Researcher: The target is a Dabb family protein from Flavobacteriaceae: MKVDSNNFEPTFVHNVYFWLKNPNSEDDKKVFKTSLRKFLDASKYANTNFIGVAPNATRDVVDGSFTFSLLVSFTSVENQQKYQDEEAHLTFIEESAHLWDKVVVYDSTTI

The starting binder is a nanobody, numbered sequentially rather than by an antibody scheme: QVQLQESGGGLVQPGGSLRLSCAASGTTRPLYAMGWYRQAPGKERELVASISVRGKAYYAESVEGRFTISRDNVKNTLYLQMNSLKPEDTAMYYCRDEYSGSWGQGTQVTVSS

Structure prediction before any mutation:
Amino acid sequence: MKVDSNNFEPTFVHNVYFWLKNPNSEDDKKVFKTSLRKFLDASKYANTNFIGVAPNATRDVVDGSFTFSLLVSFTSVENQQKYQDEEAHLTFIEESAHLWDKVVVYDSTTI
Amino acid sequence: QVQLQESGGGLVQPGGSLRLSCAASGTTRPLYAMGWYRQAPGKERELVASISVRGKAYYAESVEGRFTISRDNVKNTLYLQMNSLKPEDTAMYYCRDEYSGSWGQGTQVTVSS
């Protein structure tokens, strides 16, 4: 599914921040990105997604300490739960969890 | 964030057995990869056993054949069955959620000779 570039109206947004054990390893970053993209392309329940890196920012309220960020939108809370249980998600964890030291998740629902 | 609480540690004679538990709370997601670690006084924390997202168990050579890791996904609880305990197994034992990187506070296991 494609999202209109001017219209982003999800019901539920799943924000994930990953800190890699070796954040300067190009090999580890490549493995992580490849595995994550493969999962997201195979997911039946993720609506839209975005994979990012911390920008070069100097404002003190900007926490740029993470290696990668992930935003995934869902049309319902039920779909977010199903997303968590997908075989593709379990494969991503199996392939990649050894690469990261920490994961922080911020979930939010629409106002 | 997931919160982890270990229990089941204690004093035991050599050759004895203990079963450690790690209860997970503060999350609705499945428990994915999980591990047991230990730290003896003056030593670095070391992996004892881990269980993958699909349930495959891995063991440190020093405990293989004696320890069994398992989990109950209904109760969100990780276990470590420790048999044939030796004095060198004396340590603080920690549960870790390998997905998030969260640690429990630990439970002491002491094997007296």

How does it sit?

Modeller: Its CDR loops meet a helical stretch and a nearby strand. In CDR1, Tyr32 lies against target His89, Leu90 and Ile93. In CDR2, Val53 and Arg54 cover target Leu90 and Glu94, while CDR3 reaches target Trp100, Asp101 and Val103. These structures and all the binding effects, however plausible, are computed rather than measured.

Researcher: The first step mutates the binder with Arg96→Asn and Tyr99→Asp. Arg96 forms a salt bridge with target Asp101, and Tyr99 rests on target Ile93 and Trp100. Does it become less sticky?

Modeller: Yes, it is predicted to be less sticky, with no reliable pose. Losing a charge pair while putting a carboxylate against hydrophobic side chains is probably costly.

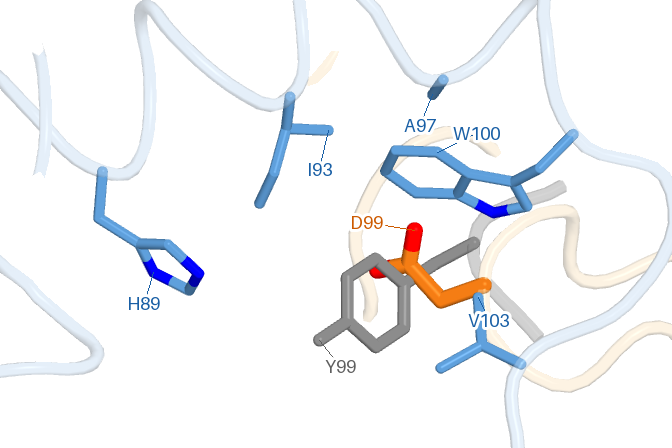
Tyr99→Asp, overlaid on the earlier pose near target Ile93 and Trp100, with the old side chain gray, the new one orange and target residues blue. Here and below, any dashes link polar atoms that lie close in one sampled model; the text follows the consensus of the predictions, so the two can differ.

Researcher: From the start again, take Tyr99→Gly and Gly101→Ala. Besides Tyr99's contacts, there is Gly101, which grazes target Asp101. Does this improve, impair or maintain binding?

Modeller: It likely impairs it, and the placement becomes uncertain. Glycine may leave the hydrophobic patch uncovered and loosen the loop, though alanine could contribute.

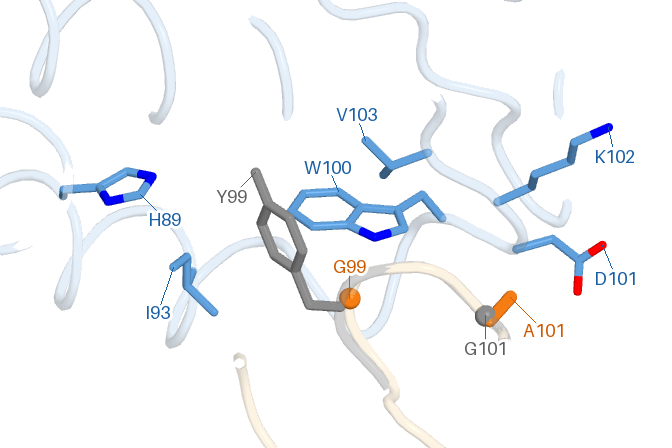
Tyr99→Gly and Gly101→Ala, overlaid on the earlier pose near target Ile93, Trp100 and Asp101.

Researcher: Is Val53→Leu with Tyr99→Leu better, worse or the same? Val53 sits against target Leu90 and Glu94, and Tyr99 against Ile93 and Trp100.

Modeller: About the same in the prediction, so the baseline stays. Leu53 only skims target Leu90, but binder Ser52 now meets Glu94. Leu99 keeps the packing and backbone hydrogen bond with target Trp100, suggesting a ring is dispensable there.

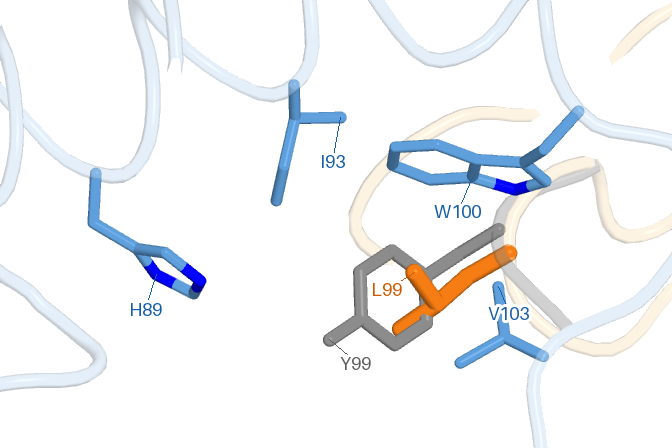
Tyr99→Leu near target Ile93 and Trp100.

Researcher: Do Pro30→Asn and Arg54→Tyr affect binding? Pro30 brushes target Gln84 and Asp85. Arg54 pairs with target Glu87 and Glu94, hydrogen-bonds to Thr91 and lies along Leu90.

Modeller: They seem to: predicted binding weakens, and no pose is dependable. Tyrosine cannot replace the salt bridges, which is the likeliest explanation.

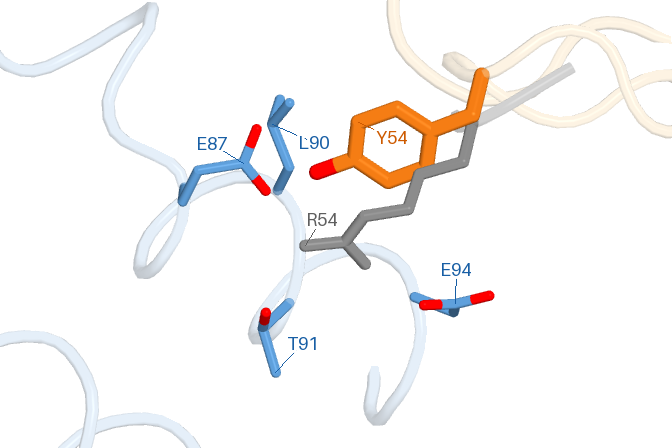
Arg54→Tyr, overlaid on the earlier pose near target Glu87 and Glu94.

Researcher: With Arg29→Tyr and Arg54→Leu, is the binder less sticky? Arg29 has only a glancing contact with target Gln84, while Arg54 bridges those glutamates.

Modeller: Yes, it is expected to be, again without a settled pose. Leucine might cover target Leu90 but offers the acids nothing, and both mutations remove positive charge.

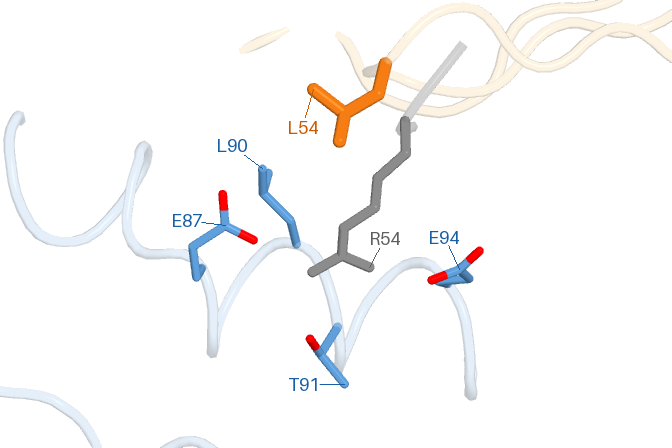
Arg54→Leu, overlaid on the earlier pose near target Glu87, Leu90 and Glu94.

Researcher: Estimate the effect of Val53→Ile and Lys56→Val. Val53 touches target Leu90 and Glu94; Lys56 has no lasting contact.

Modeller: Binding likely improves, and this becomes the baseline. Ile53 stays on target Leu90, while Val56 and Ser52 settle against Glu94. Binder Arg29 gains a salt bridge to target Asp85, though Arg54 loses its hydrogen bond to the Glu87 backbone. The branched side chains may seat CDR2 more snugly.

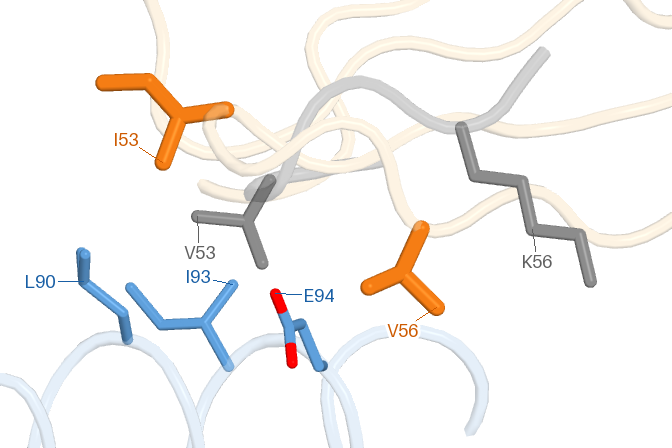
Val53→Ile and Lys56→Val near target Leu90, Ile93 and Glu94.

Researcher: How does Arg54→Ser with Tyr99→Phe compare with that baseline? Arg54 holds target Leu90, Thr91 and Glu94, and Tyr99 still covers Ile93 and Trp100.

Modeller: Far worse, by prediction, with no trustworthy pose. Phenylalanine drops only a hydroxyl, so I suspect the lost arginine, but the pair doesn't separate them.

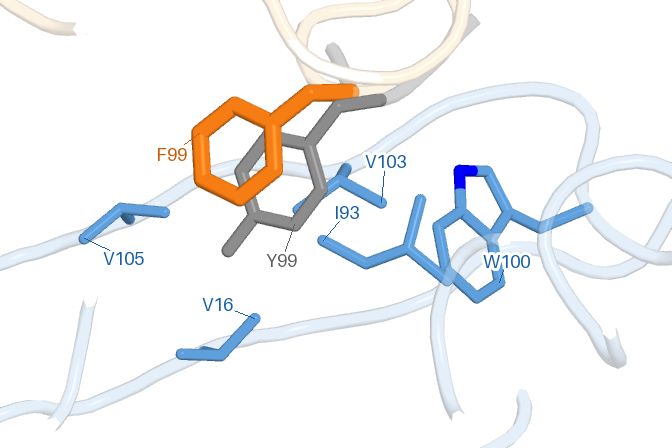
Tyr99→Phe, overlaid on the earlier pose near target Ile93, Trp100 and Val103.

Researcher: Do Tyr32→Val and Tyr99→His make a difference? Tyr32 hydrogen-bonds to the target's Gln84 backbone and lies against His89, Leu90 and Ile93. Tyr99 also meets Ile93.

Modeller: They seem to: computed binding weakens greatly, and the arrangement is unresolved. Valine has less reach and histidine is more polar, so both may cover the hydrophobic surface poorly.

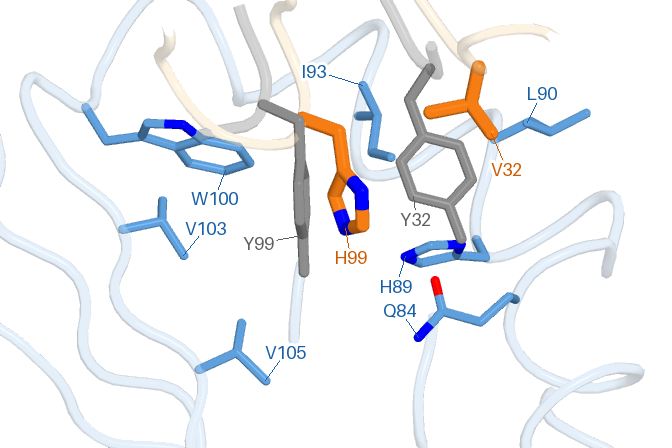
Tyr99→His and Tyr32→Val near target Leu90, Ile93 and Trp100.

Researcher: Take Ala33→Ile and Arg96→Lys. Ala33 grazes target Ile93. Arg96 now hydrogen-bonds to the target backbone at Trp100 and Asp101, close to the like charge of Lys21. Less sticky?

Modeller: No, it is predicted to be stickier, and both mutations carry forward. Ile33 lightly touches target Ile93 and Ala97, and Tyr99 gains Val103. Lys96 loses those hydrogen bonds and remains near target Lys21. Better hydrophobic filling may help, but the contacts explain little.

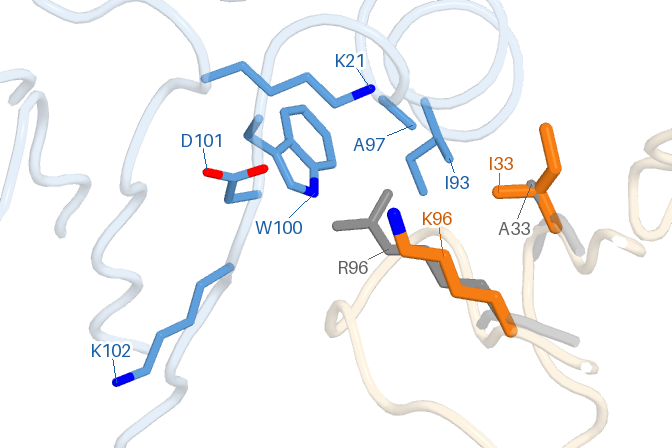
Arg96→Lys and Ala33→Ile near target Lys21, Ile93, Ala97 and Asp101.

Researcher: What is your estimate for Glu98→Ile and Tyr99→Ile? Glu98 skims target Ala97 and Trp100. Tyr99 rests on target Ile93, Trp100 and Val103.

Modeller: Binding likely improves greatly, giving a new baseline. Ile98 packs against target Trp100, while Ile99 touches its neighbours only lightly. Binder Ile33 settles onto target Ile93, Leu47 reaches His98, and Tyr32 gives up His89 while hydrogen-bonding to Asp85. The repulsion from target Lys21 disappears. Replacing a charge beside the tryptophan and trimming position 99 plausibly lets the binder reseat.

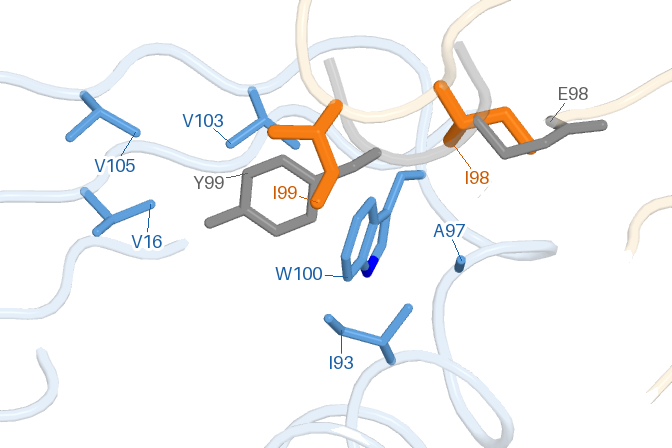
Tyr99→Ile and Glu98→Ile near target Ile93, Ala97 and Trp100.

Researcher: Is Arg54→Ser with Val56→Lys better, worse or the same? Arg54 engages target Leu90, Thr91 and Glu94, and Val56 leans on Glu94.

Modeller: Far worse in the model. Ser54 hydrogen-bonds to target Glu94 and Lys56 lies against it, but neither forms a salt bridge. Binder Tyr32 also loses target Leu90. A nearby lysine apparently cannot stand in for the arginine.

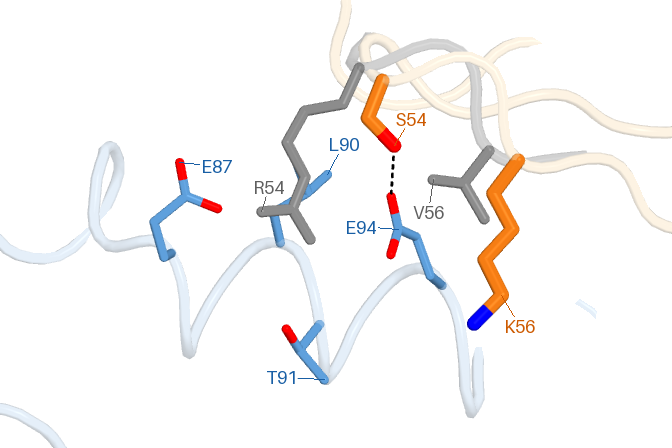
Arg54→Ser and Val56→Lys near target Leu90, Thr91 and Glu94.

Researcher: Does Val56→Lys with Ile98→Glu affect binding? Val56 contacts target Glu94, and Ile98 contacts Trp100.

Modeller: It seems to: predicted binding weakens sharply. Lys56 still meets target Glu94, but Glu98 hardly reaches Trp100. That suggests the tryptophan prefers an uncharged neighbour, although Lys56 appears in both of these losses and may share the blame.

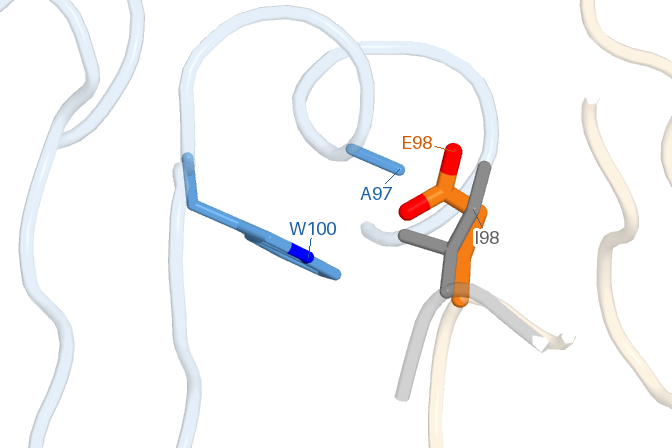
Ile98→Glu near target Ala97 and Trp100.

Researcher: Do Tyr32→Asn and Tyr58→Gln make it less sticky? Tyr32 bonds to target Asp85 and covers Leu90 and Ile93. Tyr58 rests on target His98.

Modeller: Yes, it is expected to be much less sticky, with no clear pose. Small amides can hydrogen-bond but probably cannot replace the rings' broad surfaces.

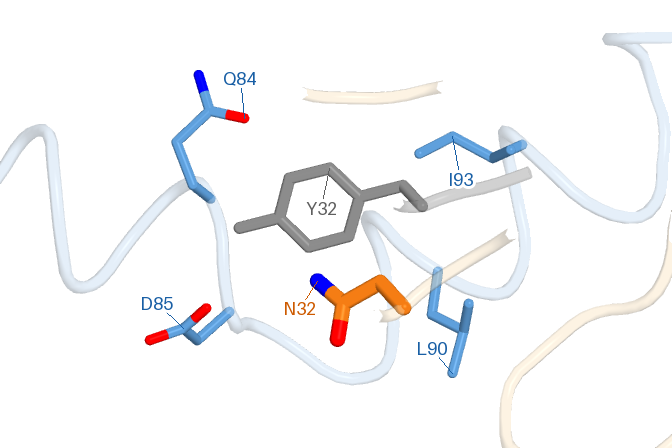
Tyr32→Asn near target Asp85, Leu90 and Ile93.

Researcher: Estimate Tyr32→Lys with Tyr58→Phe, replacing the same rings at target Asp85, Leu90, Ile93 and His98.

Modeller: It likely impairs binding. Phe58 keeps target His98, while Lys32 bonds to the Gln84 backbone and loses the tyrosine's contacts. That loss seems to outweigh extra packing by binder Arg54 and Ile99.

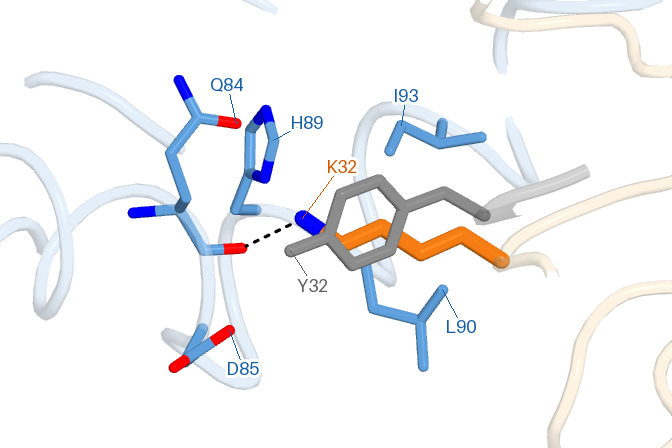
Tyr32→Lys near target Gln84, Asp85, Leu90 and Ile93.

Researcher: How does Arg54→Val with Tyr58→Arg compare? Arg54 pairs with target Glu94, and Tyr58 lies on His98.

Modeller: It is predicted to be far worse, and cannot be placed reliably. Valine removes the salt bridge, and an arginine at 58 evidently doesn't compensate.

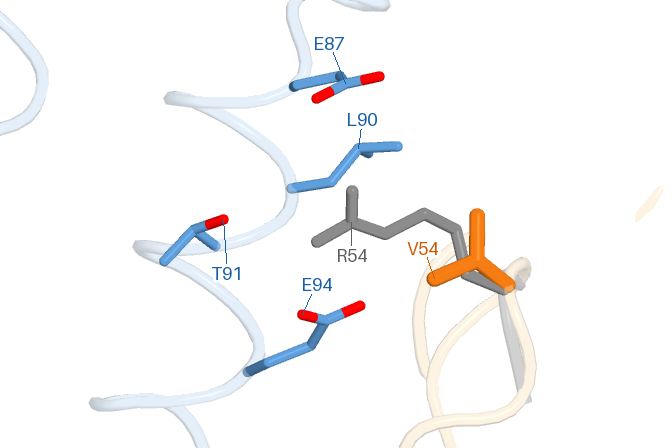
Arg54→Val, overlaid on the earlier pose near target Leu90, Thr91 and Glu94.

Researcher: Do Ser52→His and Lys96→Tyr change binding? Ser52 hydrogen-bonds to target Glu94, and Lys96 to the Asp101 backbone.

Modeller: They seem to: modelled binding weakens greatly, leaving the pose in doubt. Histidine may crowd a spot that suits serine, and tyrosine removes a positive charge near an acid.

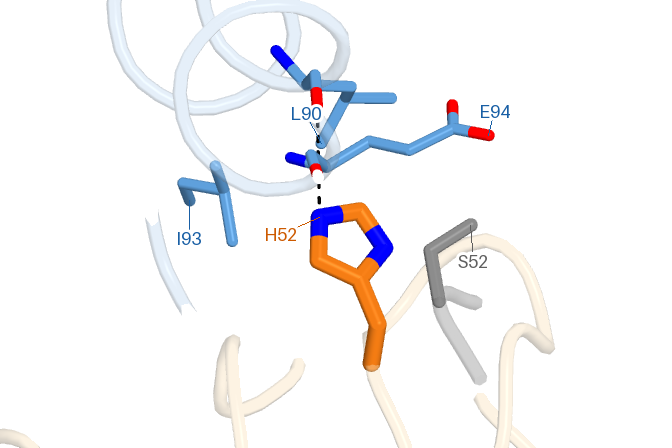
Ser52→His near target Leu90, Ile93 and Glu94.

Researcher: Is it less sticky with Tyr58→Leu and Lys96→Arg? The old residues meet target His98 and the Asp101 backbone, respectively.

Modeller: Yes, less sticky by prediction. Both contacts persist, but binder Leu47 loses target His98. Perhaps a ring at 58 helps seat that histidine against the framework.

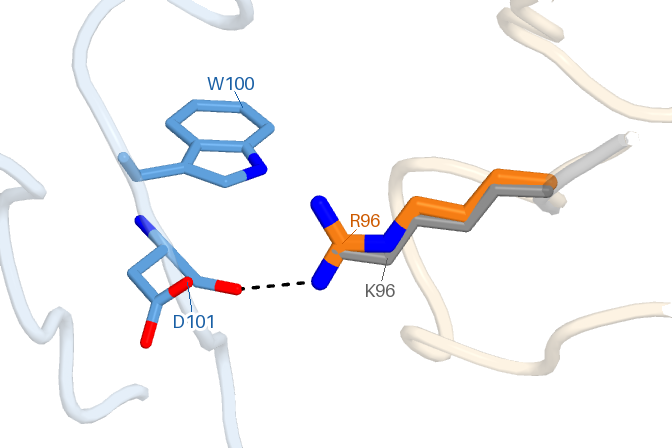
Lys96→Arg near target Trp100 and Asp101.

Researcher: Your estimate for Tyr32→Leu and Tyr58→Phe? Tyr32 spans target Asp85, Leu90 and Ile93, and Tyr58 meets His98.

Modeller: It likely impairs binding. Phe58 retains target His98, and binder Arg54 and Ile99 add packing, but Leu32 only brushes target Leu90 and Ile93 and cannot bond to Asp85. Hydrophobicity alone seems insufficient at 32, though the hydroxyl missing from 58 might matter too.

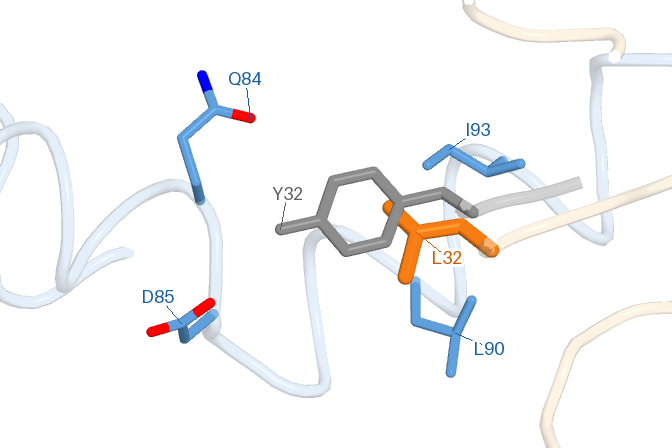
Tyr32→Leu near target Asp85, Leu90 and Ile93.

Researcher: Is Lys96→Arg with Ile98→Thr better, worse or the same? Lys96 bonds to the target's Asp101 backbone, and Ile98 rests on Trp100.

Modeller: About the same as computed, so the baseline stays. Both contacts survive, and binder Tyr32 adds packing against target Asp85. Threonine's branched shape appears adequate at 98. Arginine seems tolerated at 96, pointing to Leu58 as the earlier problem.

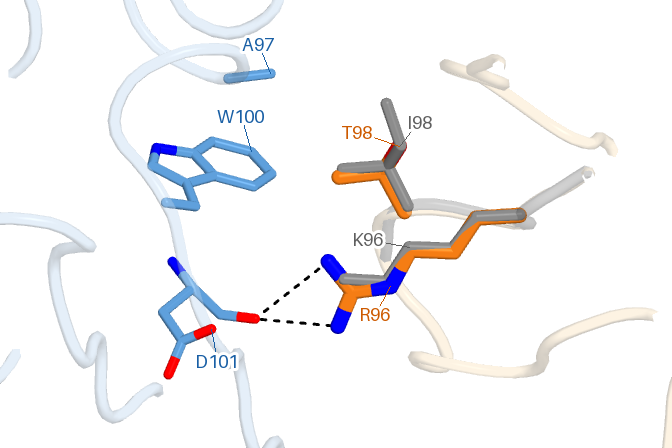
Ile98→Thr and Lys96→Arg near target Ala97, Trp100 and Asp101.

Researcher: Which design is best overall?

Modeller: The one carrying Ala33→Ile, Val53→Ile, Lys56→Val, Arg96→Lys, Glu98→Ile and Tyr99→Ile. It has a confidently modelled interface and is predicted to bind far better than the start: QVQLQESGGGLVQPGGSLRLSCAASGTTRPLYIMGWYRQAPGKERELVASISIRGVAYYAESVEGRFTISRDNVKNTLYLQMNSLKPEDTAMYYCKDIISGSWGQGTQVTVSS

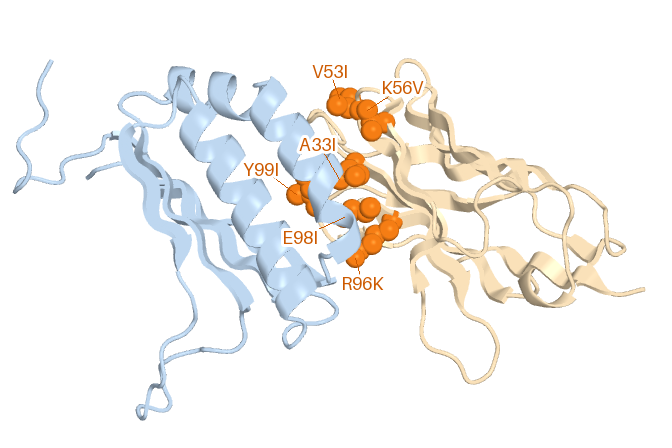
The whole final complex, with the target pale blue, the binder pale orange and side chains that differ from the start as orange spheres.

Researcher: What does this target want from a binder?

Modeller: The predictions favor hydrophobic cover with well-placed polar anchors, though paired mutations make individual credit uncertain. Binder Arg54 reaches across target Leu90 to Thr91 and Glu94, and Tyr32 combines packing on Leu90 and Ile93 with a hydrogen bond to Asp85. Every variant replacing either is predicted to bind more weakly.

Around them, the models favor branched hydrophobic residues at binder positions 33, 53 and 56, facing target Ile93, Leu90 and Glu94, respectively. They also favor a small hydrogen-bonding residue at 52, and Tyr58 with Leu47 against target His98. In CDR3, they prefer lysine or arginine at 96, isoleucine or threonine at 98 beside target Trp100, and an aliphatic residue at 99. They argue against acids at 98 or 99, glycine or histidine at 99, extra bulk at 52, and lysine at 56.